Mutating a minibinder against a Clostridium IrrE N-terminal-like domain-containing protein

The site on this Clostridium IrrE N-terminal-like domain-containing protein mixes aromatic and aliphatic side chains with amides and charged groups. A binder must cover the nonpolar surface without stranding polar groups away from water or a partner. The candidate is a helical minibinder of 63 residues. All structures and effects on binding described here are inferred by computation, not measured.

Target sequence: MGWEWINKIVINLKKNYLTNSPYELCRCLNIEIVRVKHNYFLLYNRKSTYFRNINNKQIIFIADDLYGKEEEFILRHELGHAILHPNIQNSRYCNTGKIDRQADYFALILTDITFDSIKMNEMTISQISSCINVPFEALSQLVNL

Starting binder sequence: MLTEEDLFELMVFGLNRAKKQGASKEEAKEVIDEFYDLYKENFGGDEETFKKVKAKFEKLYFN

The predicted pose of the binder on its target:
């Protein structure tokens, strides 16, 4: 049960917009990035949340204490929801764990990580997570596919 | 820029998140008030528009 269809979506996305930058992709897709304090009620102990209304207004709210590769991965995760899960009801009702794993998978593939197989062969998932700045939980779940 | 409809639906989004987390009616009202700073600072919105949309929202959801 592969997510090869997600691979194809990411390939087409990069082909159409010629970037894997989450900032550029949000701009191209008319998704506004709004930075809020990490304890803002909409985040509710999460690092980000994605909003889309019936008129296709799209906003990613993200904690203002993020930066660098962690911020970029989290934005790519929310782009995953925007592109893979356009029906807001799916994120609320059915199989929310699968929906989040798909968004994490999307973010990983979009990151364009090139694994040096010799170097990575001796590393734990925790060490790889730290090396490439991808959250341990996301990498751990996807390696077992 | 948010339209009035966008702002209203953002308030619905916030209410639904508050309800999932067990917020009281009073806590949910405070959550909606927190949108004003966001609306003003991030979307250039004005206070009169916010009050108008908030009043409509409260009539429908807190009545």
């Amino acid at each position: 049960m592969g997510w090869e269809w997600i691979n194809k979506i990411v390939i087409n996305l990069k082909k159409n917009y010629l970037t894997n930058s989450p900032y550029e992709l949000c701009r191209c897709l008319n998704i506004e990035i709004v930075r809020v304090k990490h304890n803002y009620f909409l985040l509710y102990n999460r690092k980000s949340t994605y909003f889309r209304n019936i008129n296709n207004k799209q906003i990613i709210f993200i904690a203002d204490d993020l930066y660098g590769k962690e911020e970029e991965f989290i934005l790519r995760h929310e782009l995953g929801h925007a592109i893979l899960h356009p029906n807001i009801q799916n994120s609320r009702y059915c199989n929310t764990g699968k929906i989040d794993r798909q968004a994490d998978y999307f973010a990983l593939i979009l990151t364009d990580i090139t694994f040096d197989s010799i170097k990575m062969n001796e590393m734990t998932i925790s060490q790889i997570s730290s090396c490439i700045n991808v959250p341990f939980e996301a990498l751990s779940q996807l390696v077992n596919l | 820029m948010l339209t009035e409809e966008d702002l209203f639906e953002l308030m619905v989004f916030g209410l639904n998140r508050a309800k999932k987390q067990g917020a009281s009616k009073e806590e949910a009202k405070e959550v909606i008030d927190e949108f004003y700073d966001l609306y003003k600072e991030n979307f250039g919105g004005d206070e009169e528009t916010f009050k108008k949309v908030k009043a409509k929202f409260e009539k429908l959801y807190f009545n």

Step 1. Two binder mutations come together: arginine 17 to glutamate in helix 1 and valine 31 to lysine in helix 2. Arg17 hydrogen-bonds to the target's Thr49 and Leu42 backbone and lies near its Arg46, while Val31 touches its Phe41. The pair is computed to be favorable and becomes the running best. Glu17 forms a salt bridge with Arg46, and Lys31 still meets Phe41. Turning repulsion into attraction is a plausible reason, though neither mutation is tested alone.

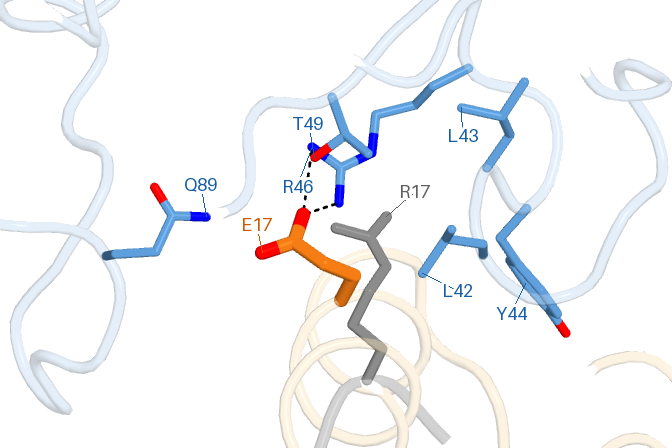
Arginine 17 to glutamate, with the old side chain gray, the new one orange, and target residues including Leu42, Arg46 and Thr49 blue. The close-ups each come from a single predicted structure, whose polar contacts are dashed; the discussion ignores those that don't recur across predictions.

Step 2. Glutamate 9 to isoleucine replaces a helix 1 residue that hydrogen-bonds to target Asn53. The variant is predicted to bind more weakly than the running best and is dropped. Ile9 only grazes target Phe51, and the binder's Glu17 loses its salt bridge, so the cost may extend beyond the mutated position.

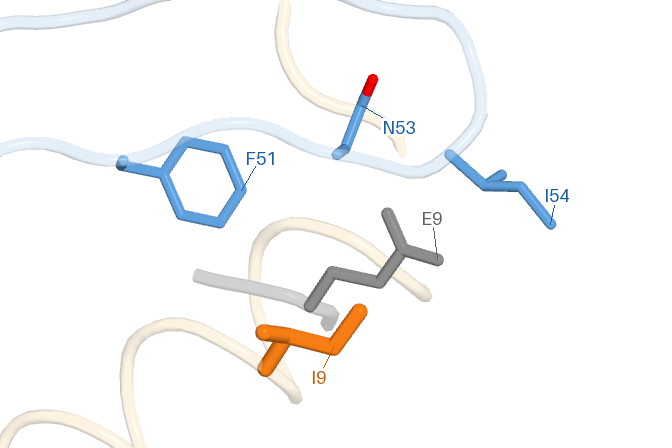
Glutamate 9 to isoleucine, with target Phe51, Asn53 and Ile54.

Step 3. Glutamate 5 to glutamine neutralizes a helix 1 side chain that brushes target Ile54 and Asn55. Predicted binding is essentially unchanged, and the running best stands. Gln5 makes no lasting contact. The hydrogen bond from binder Glu9 to target Asn53 also disappears, suggesting that this bond alone is dispensable.

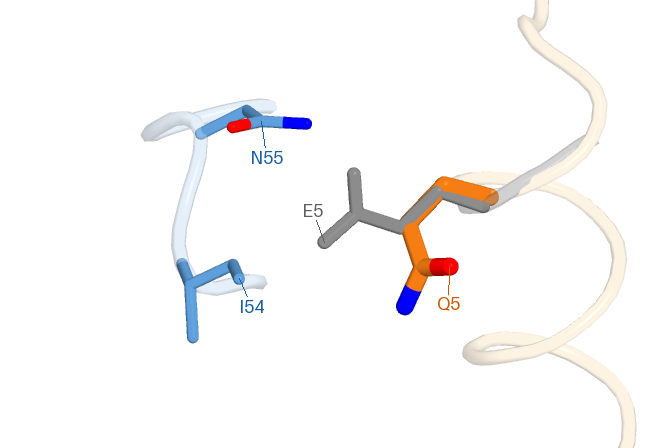
Glutamate 5 to glutamine, beside target Ile54 and Asn55.

Step 4. Glutamate 5 to aspartate keeps the charge near target Ile54 and Asn55 on a shorter side chain. The mutation is computed to be neutral and is not kept. Aspartate finds no steady partner either, as might be expected at the edge of the interface.

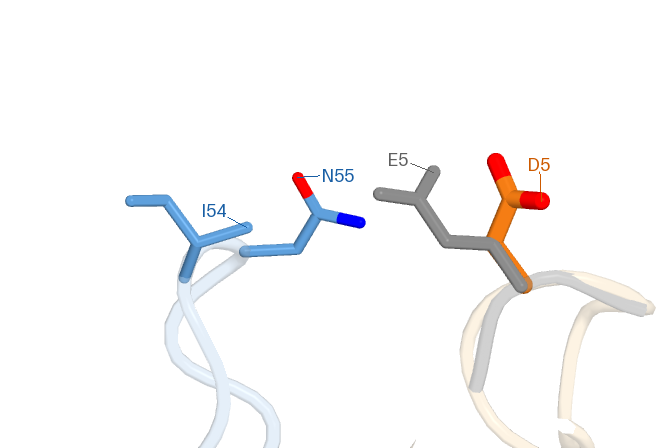
Glutamate 5 to aspartate, beside target Ile54 and Asn55.

Step 5. Leucine 10 to tyrosine alters a helix 1 residue resting on Phe51 and Phe61 in the target's strands. This is expected to hurt, so leucine stays. Tyr10 keeps both partners and adds target Leu42, but binder Glu9 parts from target Asn53. The larger, hydroxyl-bearing ring may disturb how the helix sits.

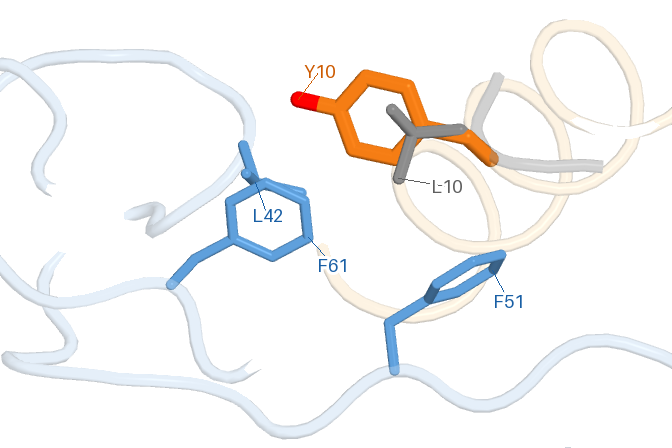
Leucine 10 to tyrosine, with target Leu42, Phe51 and Phe61.

Step 6. Glutamine 21 to glutamate in helix 1 accompanies glutamate 34 to leucine in helix 2. Gln21 touches target Tyr44, while Glu34 contacts target Tyr40 and hydrogen-bonds to the Phe41 backbone. By the score, the pair is about level with the running best, which stays. Glu21 adds a salt bridge to target Arg46, and Leu34 keeps Tyr40 but loses the bond to Phe41. Gains and losses may cancel.

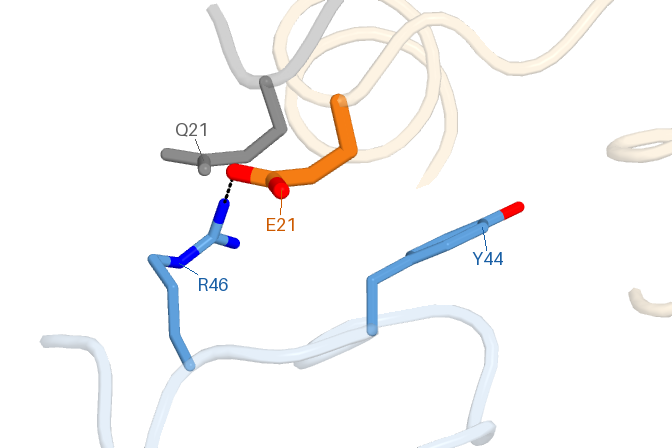
Glutamine 21 to glutamate, with target Tyr44 and Arg46.

Step 7. Phenylalanine 13 to serine changes a helix 1 residue lying against target Leu42, Thr49 and Phe51. The variant is inferior by the score and is set aside. Ser13 merely skims target Arg46, and is probably too small and polar to cover the surface beneath the ring.

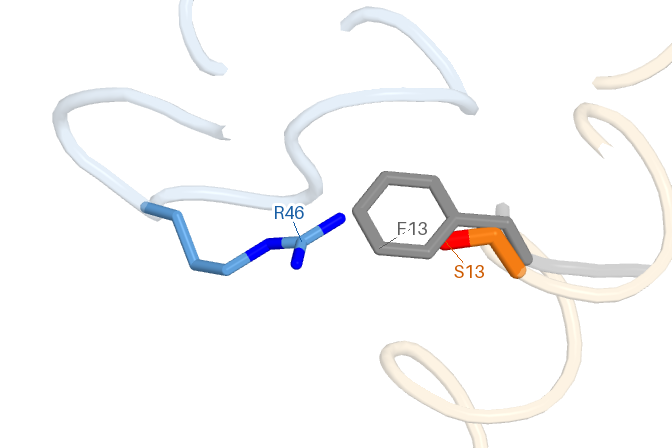
Phenylalanine 13 to serine near target Arg46, with the old binder laid onto the new pose.

Step 8. Glutamine 21 to tyrosine puts a ring where the amide meets target Tyr44. No appreciable change in binding is predicted, and glutamine remains. Tyr21 contacts Tyr44 and hydrogen-bonds to target Arg46, but binder Lys20 now lies near that arginine, and binder Ala18 and Ala28 leave target Phe41. These shifts could offset the new bond.

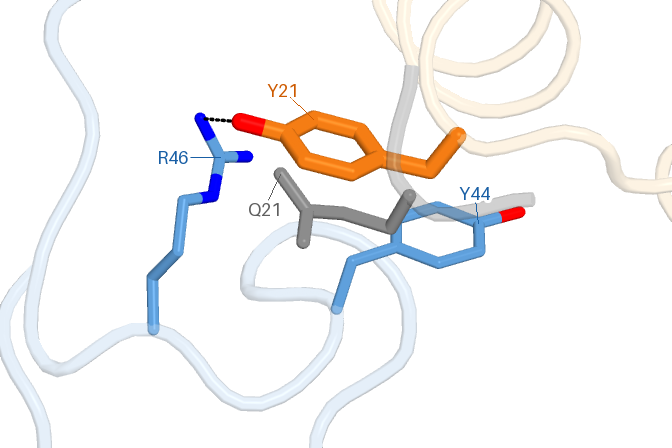
Glutamine 21 to tyrosine, with target Tyr44 and Arg46.

Step 9. Phenylalanine 13 to threonine offers a small, branched side chain in place of the ring on target Leu42, Thr49 and Phe51. It is computed to be unfavorable and is discarded. Thr13 retains only Leu42, apparently lacking the reach to cover the strand.

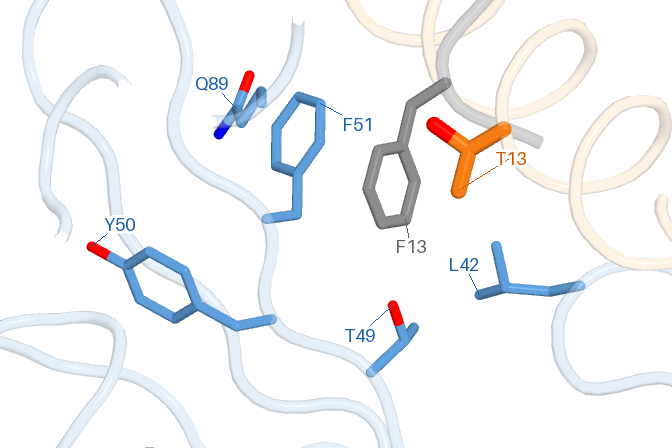
Phenylalanine 13 to threonine, with target residues including Leu42, Thr49 and Phe51.

Step 10. Alanine 18 to leucine enlarges a helix 1 residue touching target Phe41. The variant is predicted to bind more tightly and becomes the running best. Leu18 meets the same ring and probably covers it more fully. Among other shifts, binder Leu10 reaches target Ile59, and the target's Phe41 backbone now hydrogen-bonds to binder Gln21 instead of Glu34.

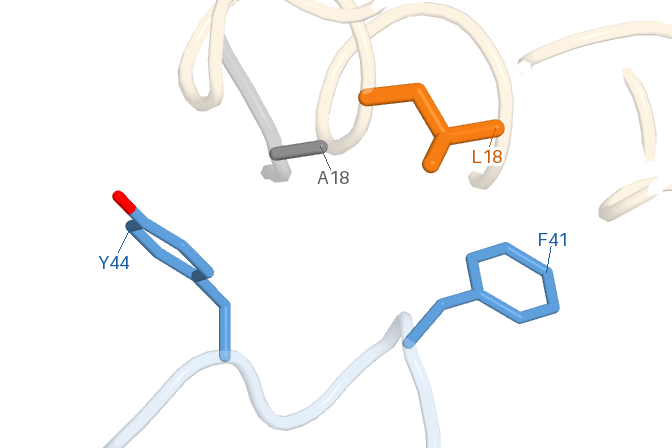
Alanine 18 to leucine, with target Phe41 and Tyr44.

Step 11. Aspartate 6 to tyrosine comes with glutamate 9 to threonine. Both helix 1 carboxylates hydrogen-bond to target Asn53, with Asp6 also touching target Lys57 and Glu9 target Phe51. The pair is expected to hurt greatly and is rejected. The variant cannot be placed reliably, so its contacts are unknown. Removing both partners of Asn53 may be responsible, as may the added bulk.

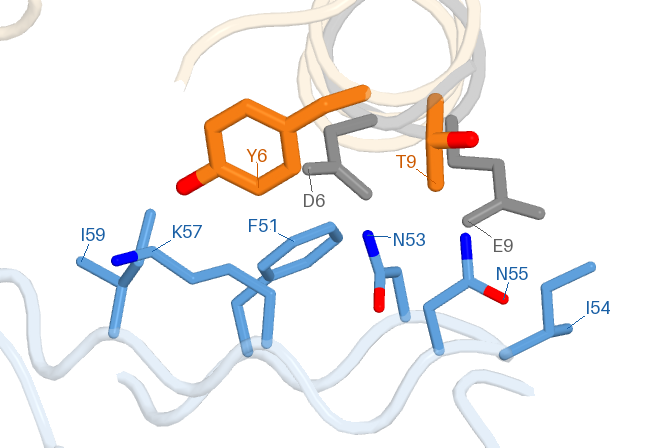
Aspartate 6 to tyrosine and glutamate 9 to threonine, with target residues including Phe51, Asn53 and Lys57.

Step 12. Phenylalanine 13 to alanine leaves a methyl group where the ring meets target Leu42, Thr49 and Phe51. The result is far inferior by the score, and phenylalanine stays. Ala13 has no persistent target contact, suggesting that nonpolar character without size is insufficient here.

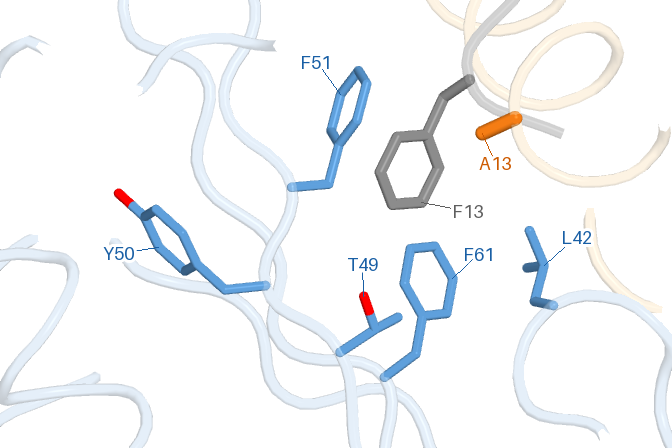
Phenylalanine 13 to alanine, with target residues including Leu42, Phe51 and Phe61.

Step 13. Methionine 1 to histidine is paired with aspartate 6 to arginine. Met1, in the binder's opening loop, lightly contacts target Lys57, while Asp6 lies against that lysine and bonds to target Asn53. Much weaker binding is predicted, and neither mutation is kept. No dependable model of the complex emerges. Arginine could repel Lys57, but its effect cannot be separated from the histidine's.

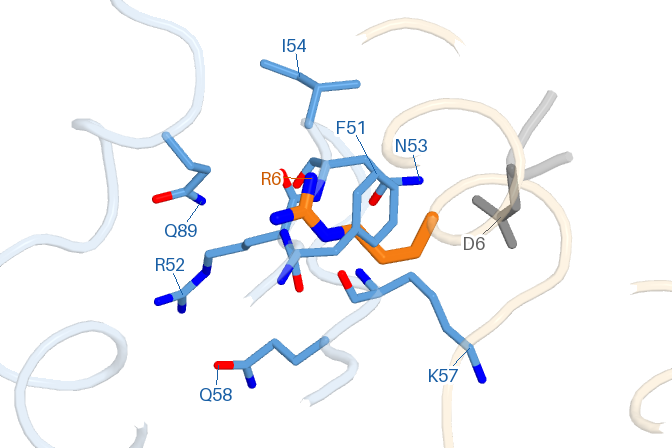
Aspartate 6 to arginine near target Asn53 and Lys57, with the variant laid onto the earlier design's pose.

Step 14. Phenylalanine 13 to serine recurs, now with Leu18 present, again replacing the ring on target Leu42, Thr49 and Phe51. It is computed to be strongly unfavorable and is dropped. The binder's placement is uncertain, so contacts cannot explain why the penalty exceeds that in step 7.

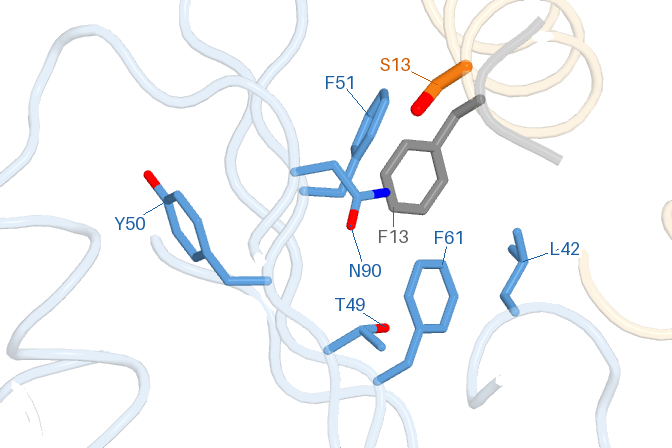
Phenylalanine 13 to serine, with target residues including Leu42, Thr49 and Phe51.

Step 15. Tyrosine 39 to isoleucine changes a helix 2 residue with no stable target contact. The mutation is expected to help and joins the running best. Ile39 rests on target Phe61, which binder Phe13 and Phe35 now also reach, while binder Leu38 trades that ring for target Val36. The smaller side chain may let both helices settle around Phe61.

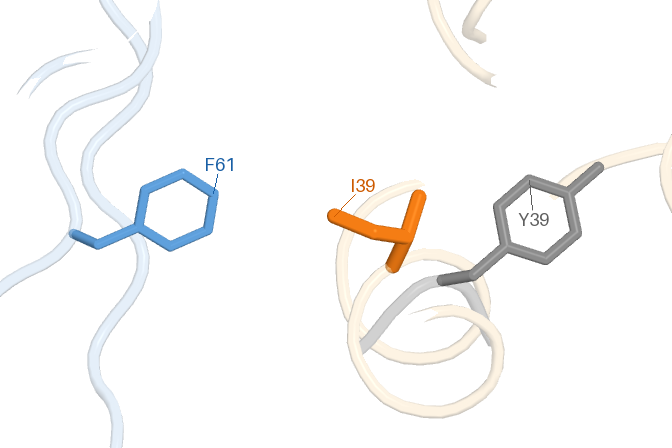
Tyrosine 39 to isoleucine, with target Phe61.

Step 16. Lysine 20 to glutamate reverses a helix 1 charge lying against target Arg92. Predicted binding is about the same, so lysine stays. Glu20 makes only glancing contact with the arginine, and the opposite charges may be too loosely associated to matter.

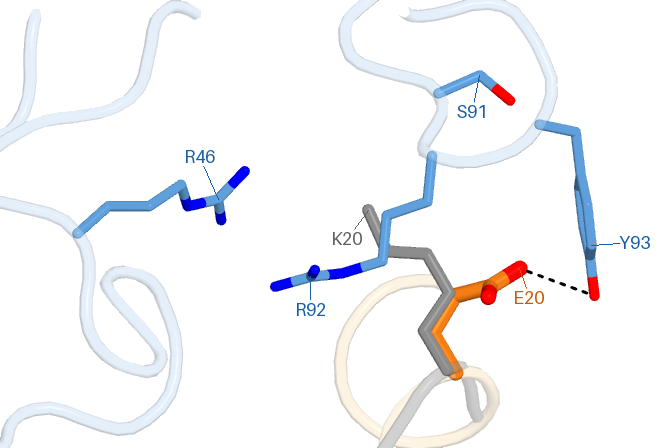
Lysine 20 to glutamate, with target residues including Arg46 and Arg92.

The best design overall comes from step 15 and is far superior to the start by the score. It carries arginine 17 to glutamate, alanine 18 to leucine, valine 31 to lysine and tyrosine 39 to isoleucine.

Final binder sequence: MLTEEDLFELMVFGLNELKKQGASKEEAKEKIDEFYDLIKENFGGDEETFKKVKAKFEKLYFN

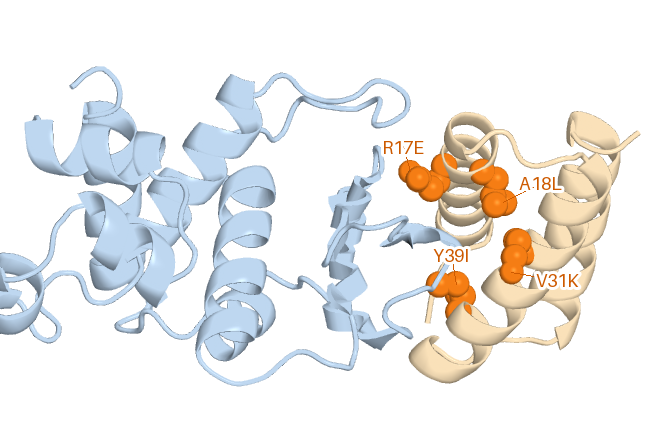
The final complex, with the target pale blue, the binder pale orange and side chains that differ from the start as orange spheres.

The predictions favor a fitted hydrophobic face over the target's Leu42, Phe51 and Phe61, supplied by binder Leu10, Phe13, Phe35 and Ile39. Position 13 prefers its large ring to serine, threonine or alanine, whereas positions 10 and 39 prefer branched aliphatic side chains to tyrosine. At position 18, leucine suits target Phe41 better than alanine does. Binder Leu38 and Phe43 extend this face over target Val34, though they, like Phe35, are never varied.

Around that face, the predictions favor keeping binder Asp6 and Glu9 near target Asn53, and placing Glu17 opposite target Arg46, with the caution that positions 6 and 17 change only in paired mutations. Positions 5, 20, 21 and 34 tolerate the substitutions tried, and an extra polar contact does not by itself ensure tighter predicted binding. The changes to avoid are shrinking Phe13, putting tyrosine at position 10 or 39, stripping the acidic pair and, probably, setting arginine against the target's positive charges.